# Fitting a helical minibinder to translation initiation factor IF-3

This site on translation initiation factor IF-3, from unclassified Candidatus Gracilibacteria, posed a problem of mixed chemistry. Lysines and arginines lay among hydrophobic side chains and polar strand backbone, so a binder had to cover nonpolar surface while compensating the polar groups it took out of water.

The target sequence, possibly one domain of the protein: MILKEKKKLLNDEIRATKVQLISEDGENLGNMSLDEARSKANSLGLDMMEIGRKDDLSIVKLLDYGKFLYKQKKQDQKNKQKGKAPDLKTIRITFKIGEHDLEIRKNQAEKFAKGGHPLKITLMLRGRENQYENIAKEKMDSFITRIEEFYKLDGAVKKTGNTFTAMLKPNK

The starting binder, with 64 residues and three helices: HYSADELLDRADFKLSDLENKYGGNDEAPFALASFFRWIAAQKDPDEIKYQANILISILDEFLQ

Predicted starting complex, target first:
């Protein structure tokens, strides 16, 4: 649990000579000096948060940290209200997922089902894959069938933006 | 020596593992998922490979 055990580095706490700056929306704004990154953050009215390092390069995300804490606090209150229940698990599959990886994800689903966890499956379409929504839906349905021994679809498979999402409940 | 698509698939799977380990509300999964979406939207395969390798390295460190 590296980030939870490591001190979170914000703004002036960041120690680096080079920074790769990631916008609030996740865009790579390029490599720059720490001073340049700070100027960019200040001009946008945003905080800097170090999310990782590679060699001497600090990977820094721009965000409104106050908004981020508010979202976290709101979600924590929601979780406490639900009481003690198995947490939601997520399985991501891809348009080009191979048989080996499908079997790995099926085994994960079995493990999660034994724990009584509700399951969310997502399939995000990338680039040209967006032209093949019907095939992607078939792949999603096929994976749901692959794990039907452990899980039952709760509702319908939905598409939001470029992502198919299915919610499933464990059998028994 | 992975293609851009292969690296994106690997990052996507590792993000799933991270989300299950720490929960989707943790700062790291949220921030890394945003970065992943940006990488996946790029058109240059060499840019995708470069950035995906950085992301995978970060994800692997968290998943230790």
């Amino acid at each position: 649990m590296i980030l939870k055990e490591k001190k979170k580095l914000l703004n002036d706490e960041i120690r680096a000579t080079k920074v790769q700056l990631i916008s609030e929306d996740g865009e790579n704004l390029g490599n720059m000096s720490l001073d340049e990154a700070r100027s960019k953050a200040n001009s946008l009215g945003l905080d800097m948060m170090e999310i990782g390092r590679k060699d001497d390069l600090s990977i820094v995300k721009l965000l409104d940290y106050g908004k981020f804490l508010y979202k976290q606090k709101k979600q924590d209150q929601k979780n406490k209200q639900k009481g003690k229940a198995p947490d939601l698990k997520t399985i991501r599959i891809t348009f080009k997922i191979g048989e080996h990886d499908l079997e790995i994800r099926k085994n994960q689903a079995e493990k999660f089902a034994k724990g009584g966890h509700p399951l969310k499956i997502t399939l995000m379409l990338r680039g040209r894959e967006n032209q093949y929504e019907n095939i992607a839906k078939e792949k999603m349905d096929s994976f749901i069938t692959r794990i039907e021994e452990f899980y039952k679809l709760d509702g319908a498979v939905k598409k939001t933006g470029n992502t198919f999402t299915a919610m499933l409940k464990p059998n028994k | 020596h992975y293609s851009a698509d292969e690296l994106l698939d690997r990052a996507d799977f590792k993000l799933s593992d991270l989300e299950n380990k720490y929960g989707g509300n943790d700062e790291a999964p949220f921030a890394l998922a945003s970065f992943f979406r940006w990488i996946a939207a790029q058109k240059d395969p060499d840019e995708i490979k470069y950035q995906a390798n950085i992301l995978i390295s970060i994800l692997d460190e968290f998943l230790q």

All structures and outcomes here came from computation, and none from an experiment. Each mutant was built on the running best, initially the starting binder, and compared with it.

## The end of helix 1 and the helix 3 face

The first mutant was Asn20Gln + Asp26Tyr. Binder Asn20, on helix 1, had hydrogen-bonded to target Lys89 and the Thr90 backbone while resting against Phe112; binder loop residue Asp26 had only grazed target Gln72. Predicted affinity was lower. No reliable pose emerged, though glutamine's extra methylene may have misplaced the amide.

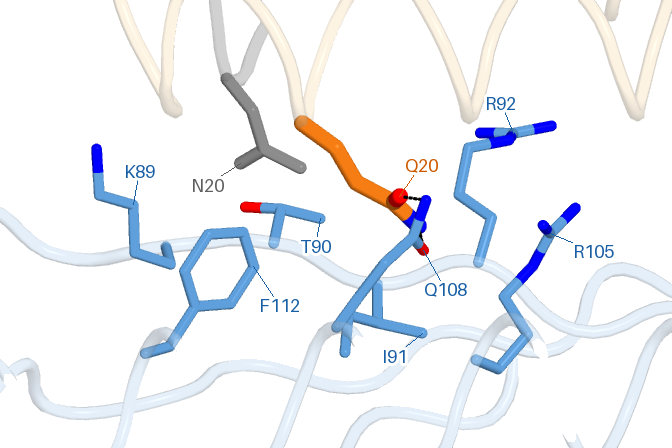
Asn20Gln near target Lys89, Thr90 and Phe112, with the old side chain gray, the new one orange and target residues blue. The close-ups each come from a single predicted structure, whose polar contacts are dashed; the description keeps to bonds found in a majority of the models.

Asn20Met + Tyr50Phe replaced the same asparagine along with a helix 3 tyrosine that had brushed target Gln20 and Asn31. The modelled interaction got weaker, and the binder's placement was uncertain. Methionine could not have reproduced the amide's hydrogen bonding, although neither swap was tested alone.

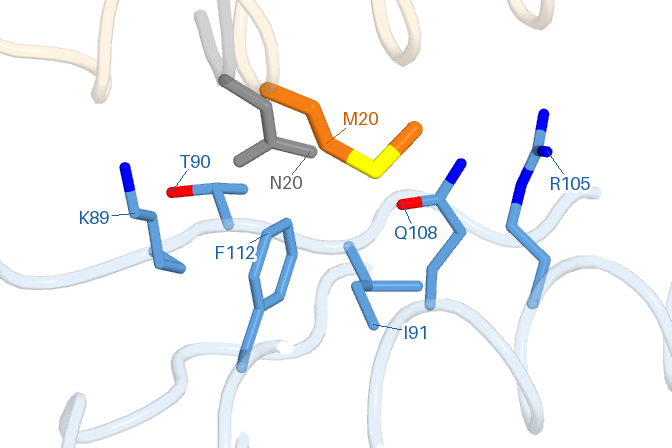
Asn20Met beside target Lys89, Thr90 and Phe112.

In Gly24Glu + Gln51Tyr, the binder's loop glycine had lacked a lasting partner, while its helix 3 glutamine had hydrogen-bonded to target Gln20. Predicted affinity was essentially unchanged, and the pair was not kept. In a shifted pose, binder Glu24 formed a salt bridge with target Lys120, and binder Tyr51 skimmed target Arg53. Losses elsewhere, including the bridge from binder Asp17 to target Arg105, may have offset the gains.

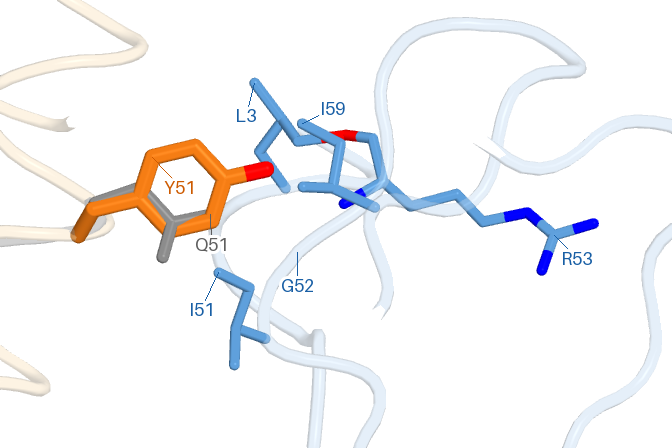
Gln51Tyr near target Arg53 and Ile59, with the old binder laid onto the new pose.

## The helix 2 face and its neighbours

Glu27Gly + Phe62Asn removed a helix 2 glutamate that had lain against target Lys8, Met49 and Phe68, and a helix 3 ring that had touched target Leu3. The modelled interface deteriorated, leaving no dependable pose. Both swaps reduced the surface available for packing, and glycine may also have loosened the helix.

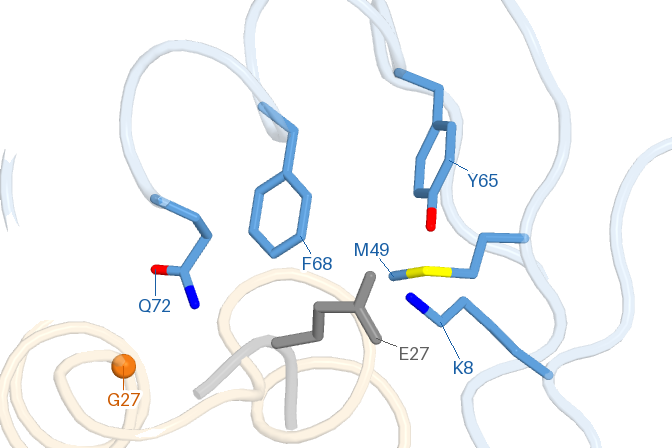
Glu27Gly overlaid on the earlier pose, near target Lys8, Met49 and Phe68.

Leu15Glu + Phe36Glu changed a helix 1 leucine lying against target Arg92 and a helix 2 phenylalanine against target Met124. The pair was predicted to diminish binding sharply. The complex could not be placed with confidence, but burying carboxylates where nonpolar side chains had sat was probably costly, even near an arginine.

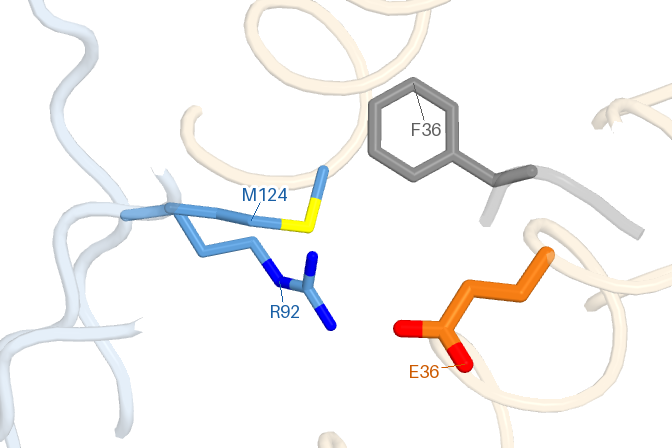
Phe36Glu overlaid on the earlier pose, beside target Arg92 and Met124.

## Helix 1 along the target strand

Next came Phe13Met + Glu61Gln. Binder Phe13 had contacted target Thr94, Ile97, Asp101 and Arg105, and binder Glu61, on helix 3, had paired with target Lys6. The modelled interaction held about level, so the running best stayed. The methionine still reached target Asp101 and Arg105, and the glutamine hydrogen-bonded to the target Arg53 backbone, suggesting a roughly even exchange.

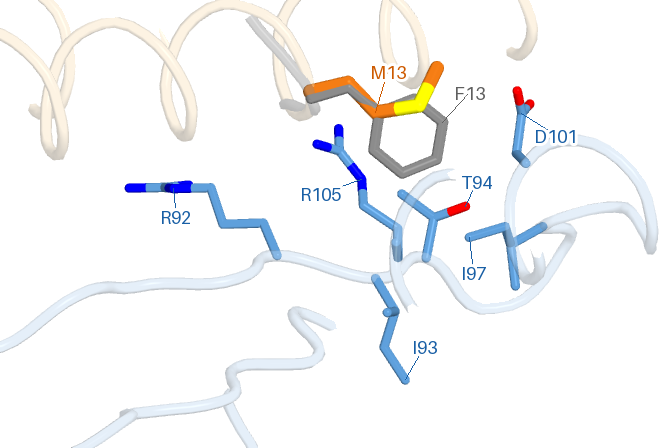
Phe13Met among target Thr94, Ile97, Asp101 and Arg105.

Ser16Leu replaced a binder serine that had nestled against target Arg92 and hydrogen-bonded to the backbone of Thr90 and Arg92. Predicted affinity fell, and no trustworthy pose remained. Leucine lacked the hydroxyl and was probably too bulky for so close an approach to the strand.

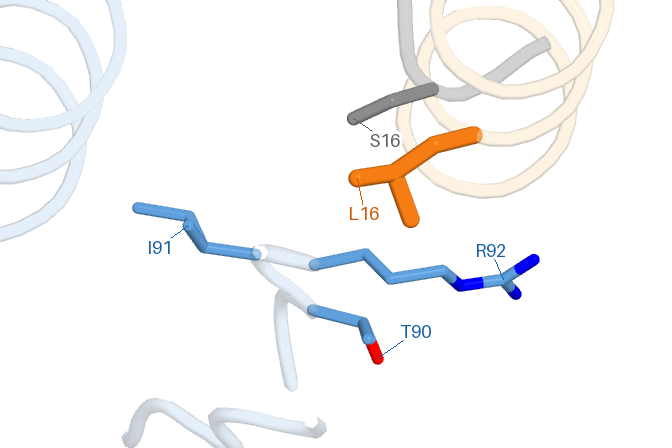
Ser16Leu facing target Thr90, Ile91 and Arg92.

Asn20Thr changed only the binder asparagine that had met target Lys89, Thr90 and Phe112. The modelled interaction weakened, with the geometry unresolved. Polarity alone seemed insufficient: a short, branched threonine probably could not put its hydroxyl where the amide had been.

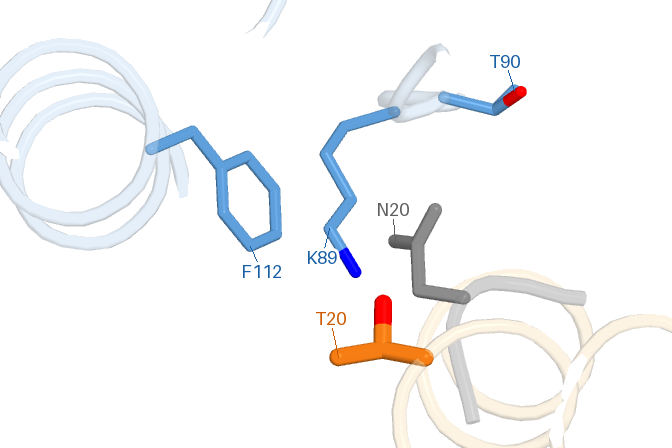
Asn20Thr overlaid on the earlier pose, near target Lys89, Thr90 and Phe112.

Ser16Asp + Trp38His altered the binder's strand-facing serine and a helix 2 tryptophan that had covered target loop residues Gly26, Glu27 and Asn28. These swaps were predicted to diminish binding and gave no reliable pose. Aspartate could not donate a side-chain hydrogen bond as serine did, and histidine offered a smaller ring; either could have contributed.

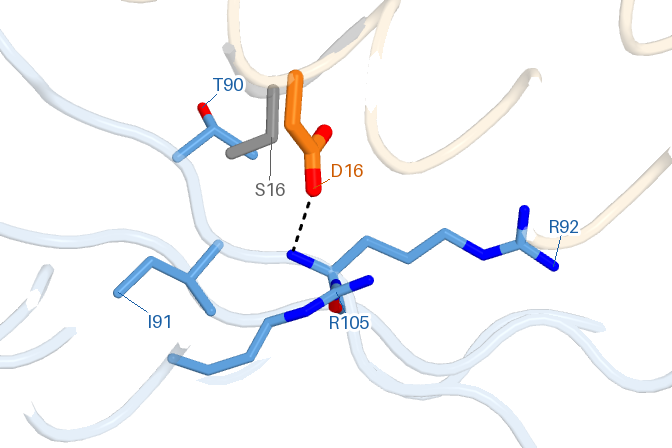
Ser16Asp beside target Thr90, Arg92 and Arg105.

## The binder loop and the far end of helix 2

Gly24Glu was then made alone, at the binder loop position with no regular target partner. The modelled interface improved, and this mutant became the running best. Binder Glu24 again bridged to target Lys120, while binder Ala31, Leu32 and Phe35 settled against target Ile51. Charge pairing was a likely cause, and the comparison suggested that Gln51Tyr had cancelled the benefit earlier.

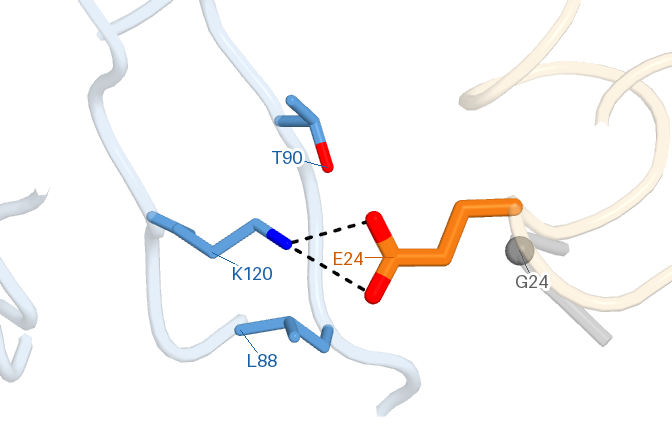
Gly24Glu near target Leu88, Thr90 and Lys120.

Ala40Tyr enlarged a helix 2 residue that had touched target Arg126. Predicted affinity dropped. The tyrosine lay along target Met124, Leu125 and Arg126 and hydrogen-bonded to Glu129 and the Met124 backbone. However, binder Asp9 lost its salt bridge to target Arg126, and binder Phe35 left target Ile51. The ring's new contacts apparently did not repay what it disturbed.

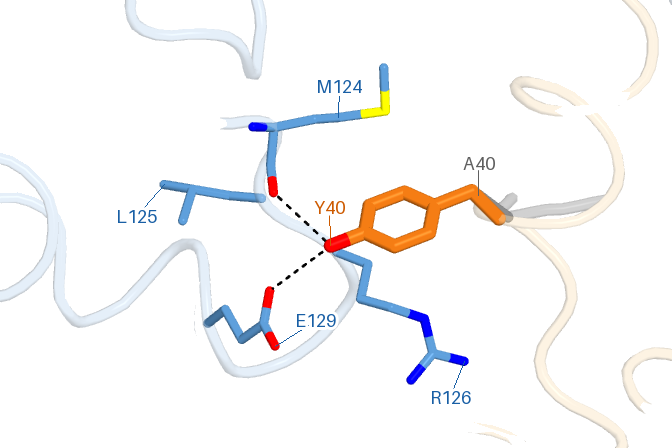
Ala40Tyr against target Met124, Leu125, Arg126 and Glu129.

## The C-terminal turn of helix 1

Asn20Asp put a carboxylate in place of the binder amide at the target Thr90 backbone. The modelled interaction became much weaker, with no credible pose. Since the two side chains were nearly the same shape, the likely cause was the missing hydrogen-bond donor or the added charge.

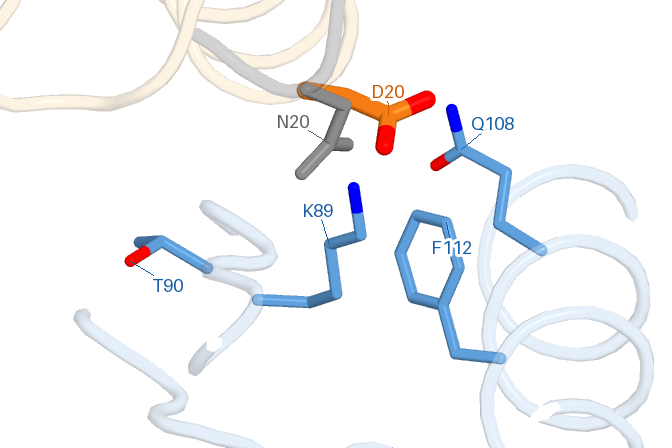
Asn20Asp beside target Lys89, Thr90, Gln108 and Phe112.

Tyr22Ile replaced a binder ring that, in the running best, had leaned on target Lys4. Predicted affinity was far lower. Isoleucine found no persistent partner, although binder Phe62 picked up target Lys6. These small contact changes did not explain so large an effect.

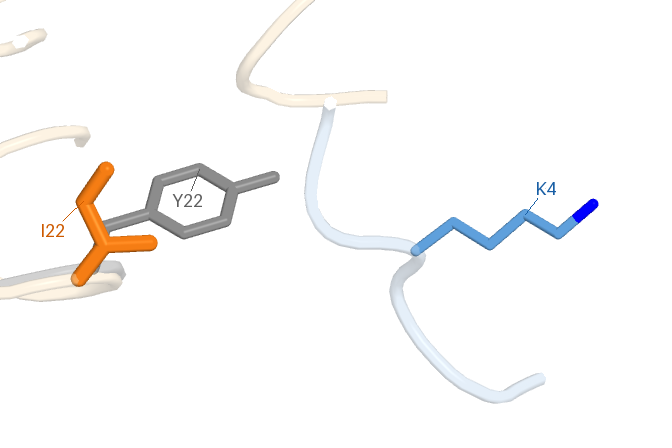
Tyr22Ile next to target Lys4.

## Helix 3 against the target sheet

Gln51Tyr + Phe62Tyr changed the binder glutamine bonded to target Gln20 and the phenylalanine resting on target Leu3. The pair was predicted to boost binding greatly, and both swaps joined Gly24Glu in the running best. Binder Tyr51 lay against target Leu57, while binder Tyr62 met target Ile51 and hydrogen-bonded to its backbone.

Helix 2 also changed partners: binder Glu27 traded a hydrogen bond with target Tyr65 for a salt bridge with Lys61, and binder Phe30 moved from target Phe68 to Asp25 and Gly26. Tyrosine's combination of ring and hydroxyl plausibly suited this mix of aliphatic side chains and backbone, but neither swap was isolated, so the credit belonged to the pair.

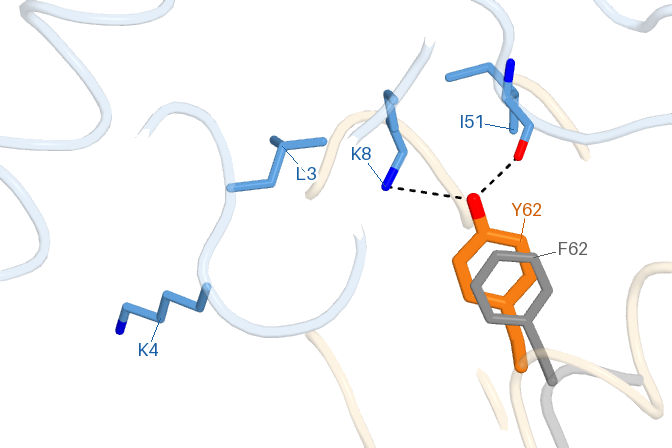
Phe62Tyr near target Leu3, Lys8 and Ile51.

## The two ends of helix 1

Asn20Arg replaced the binder asparagine, which by now hydrogen-bonded to both the side chain and backbone of target Thr90. The modelled interface deteriorated severely, and its arrangement was uncertain. Arginine had donors, but it was probably too long to use them here and brought positive charge near target Lys89.

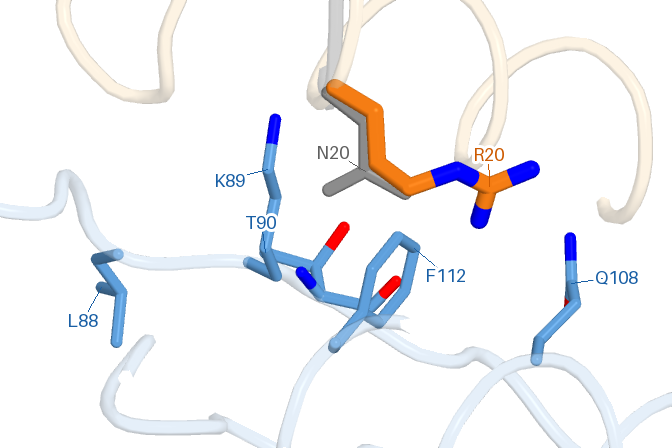
Asn20Arg overlaid on the earlier pose, near target Lys89, Thr90 and Phe112.

Leu8Gln + Asp9Pro altered two binder partners of target Arg126: the leucine had rested against it, and the aspartate had formed a salt bridge with it while touching target Thr94. Predicted affinity fell steeply, with no dependable pose. Besides the loss of nonpolar surface and charge, proline may have distorted helix 1.

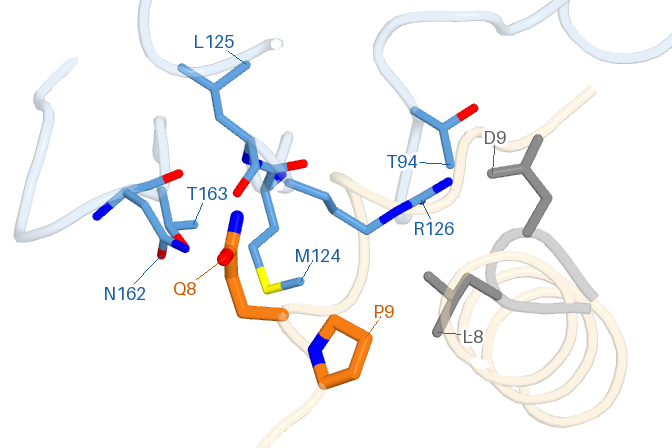
Leu8Gln + Asp9Pro overlaid on the earlier pose, near target Thr94 and Arg126.

## Helix 2 beside the acidic target loop

Phe30Val shrank a binder side chain that had pressed against target Asp25, Gly26 and Lys61. The modelled interaction got stronger, and the swap was kept. Valine only grazed target Gly26 and Lys61, while binder Ser34 gained a hydrogen bond to the target Asn28 backbone. Removing the ring may have let the helix sit closer to this loop.

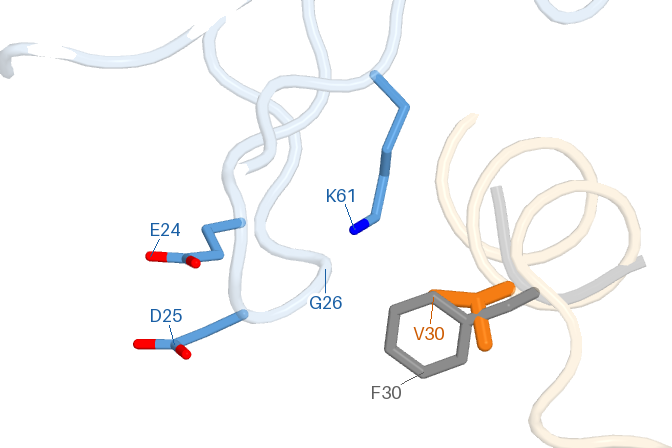
Phe30Val beside target Asp25, Gly26 and Lys61.

## The whole interface

The overall best carried Gly24Glu + Phe30Val + Gln51Tyr + Phe62Tyr. Its interface was confidently modelled, and its predicted affinity was far higher than that of the starting binder.

Its sequence: HYSADELLDRADFKLSDLENKYGENDEAPVALASFFRWIAAQKDPDEIKYYANILISILDEYLQ

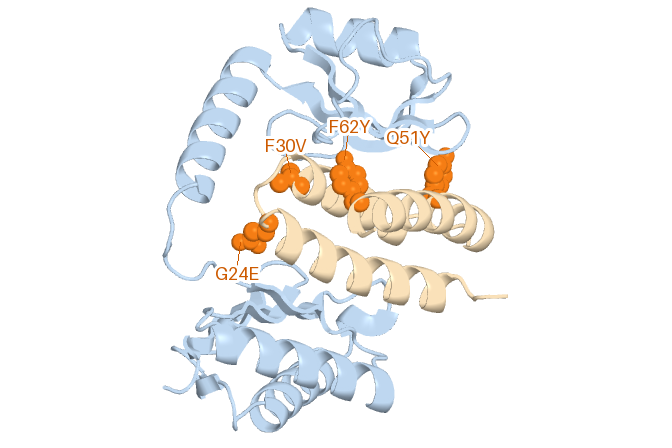
The final complex, with the target pale blue, the binder pale orange and side chains that differ from the start as orange spheres.

The predictions favored compact hydrogen-bond donors, binder Ser16 and Asn20, against the target strand from Lys89 to Arg92. Acidic binder residues met the surrounding positive charges: Asp5 and Asp9 at target Arg126, Asp12 and Glu19 at target Arg92, Glu24 at target Lys120, and Glu27 at target Lys61 and Lys71. Nonpolar residues on helices 2 and 3 covered target Ile22, Ile51, Ile59 and Met124. The preferred binder combined tyrosines at 51 and 62, had the smaller valine at 30, and retained Tyr22 and Ala40.

The predictions disfavored every tested replacement of binder Ser16 or Asn20, a bulky ring at 40 and isoleucine at 22. With less certainty about individual swaps, they also argued against acids at 15 and 36, glycine or proline in the contacting helices, and giving up nonpolar surface at 8, 38 or 62.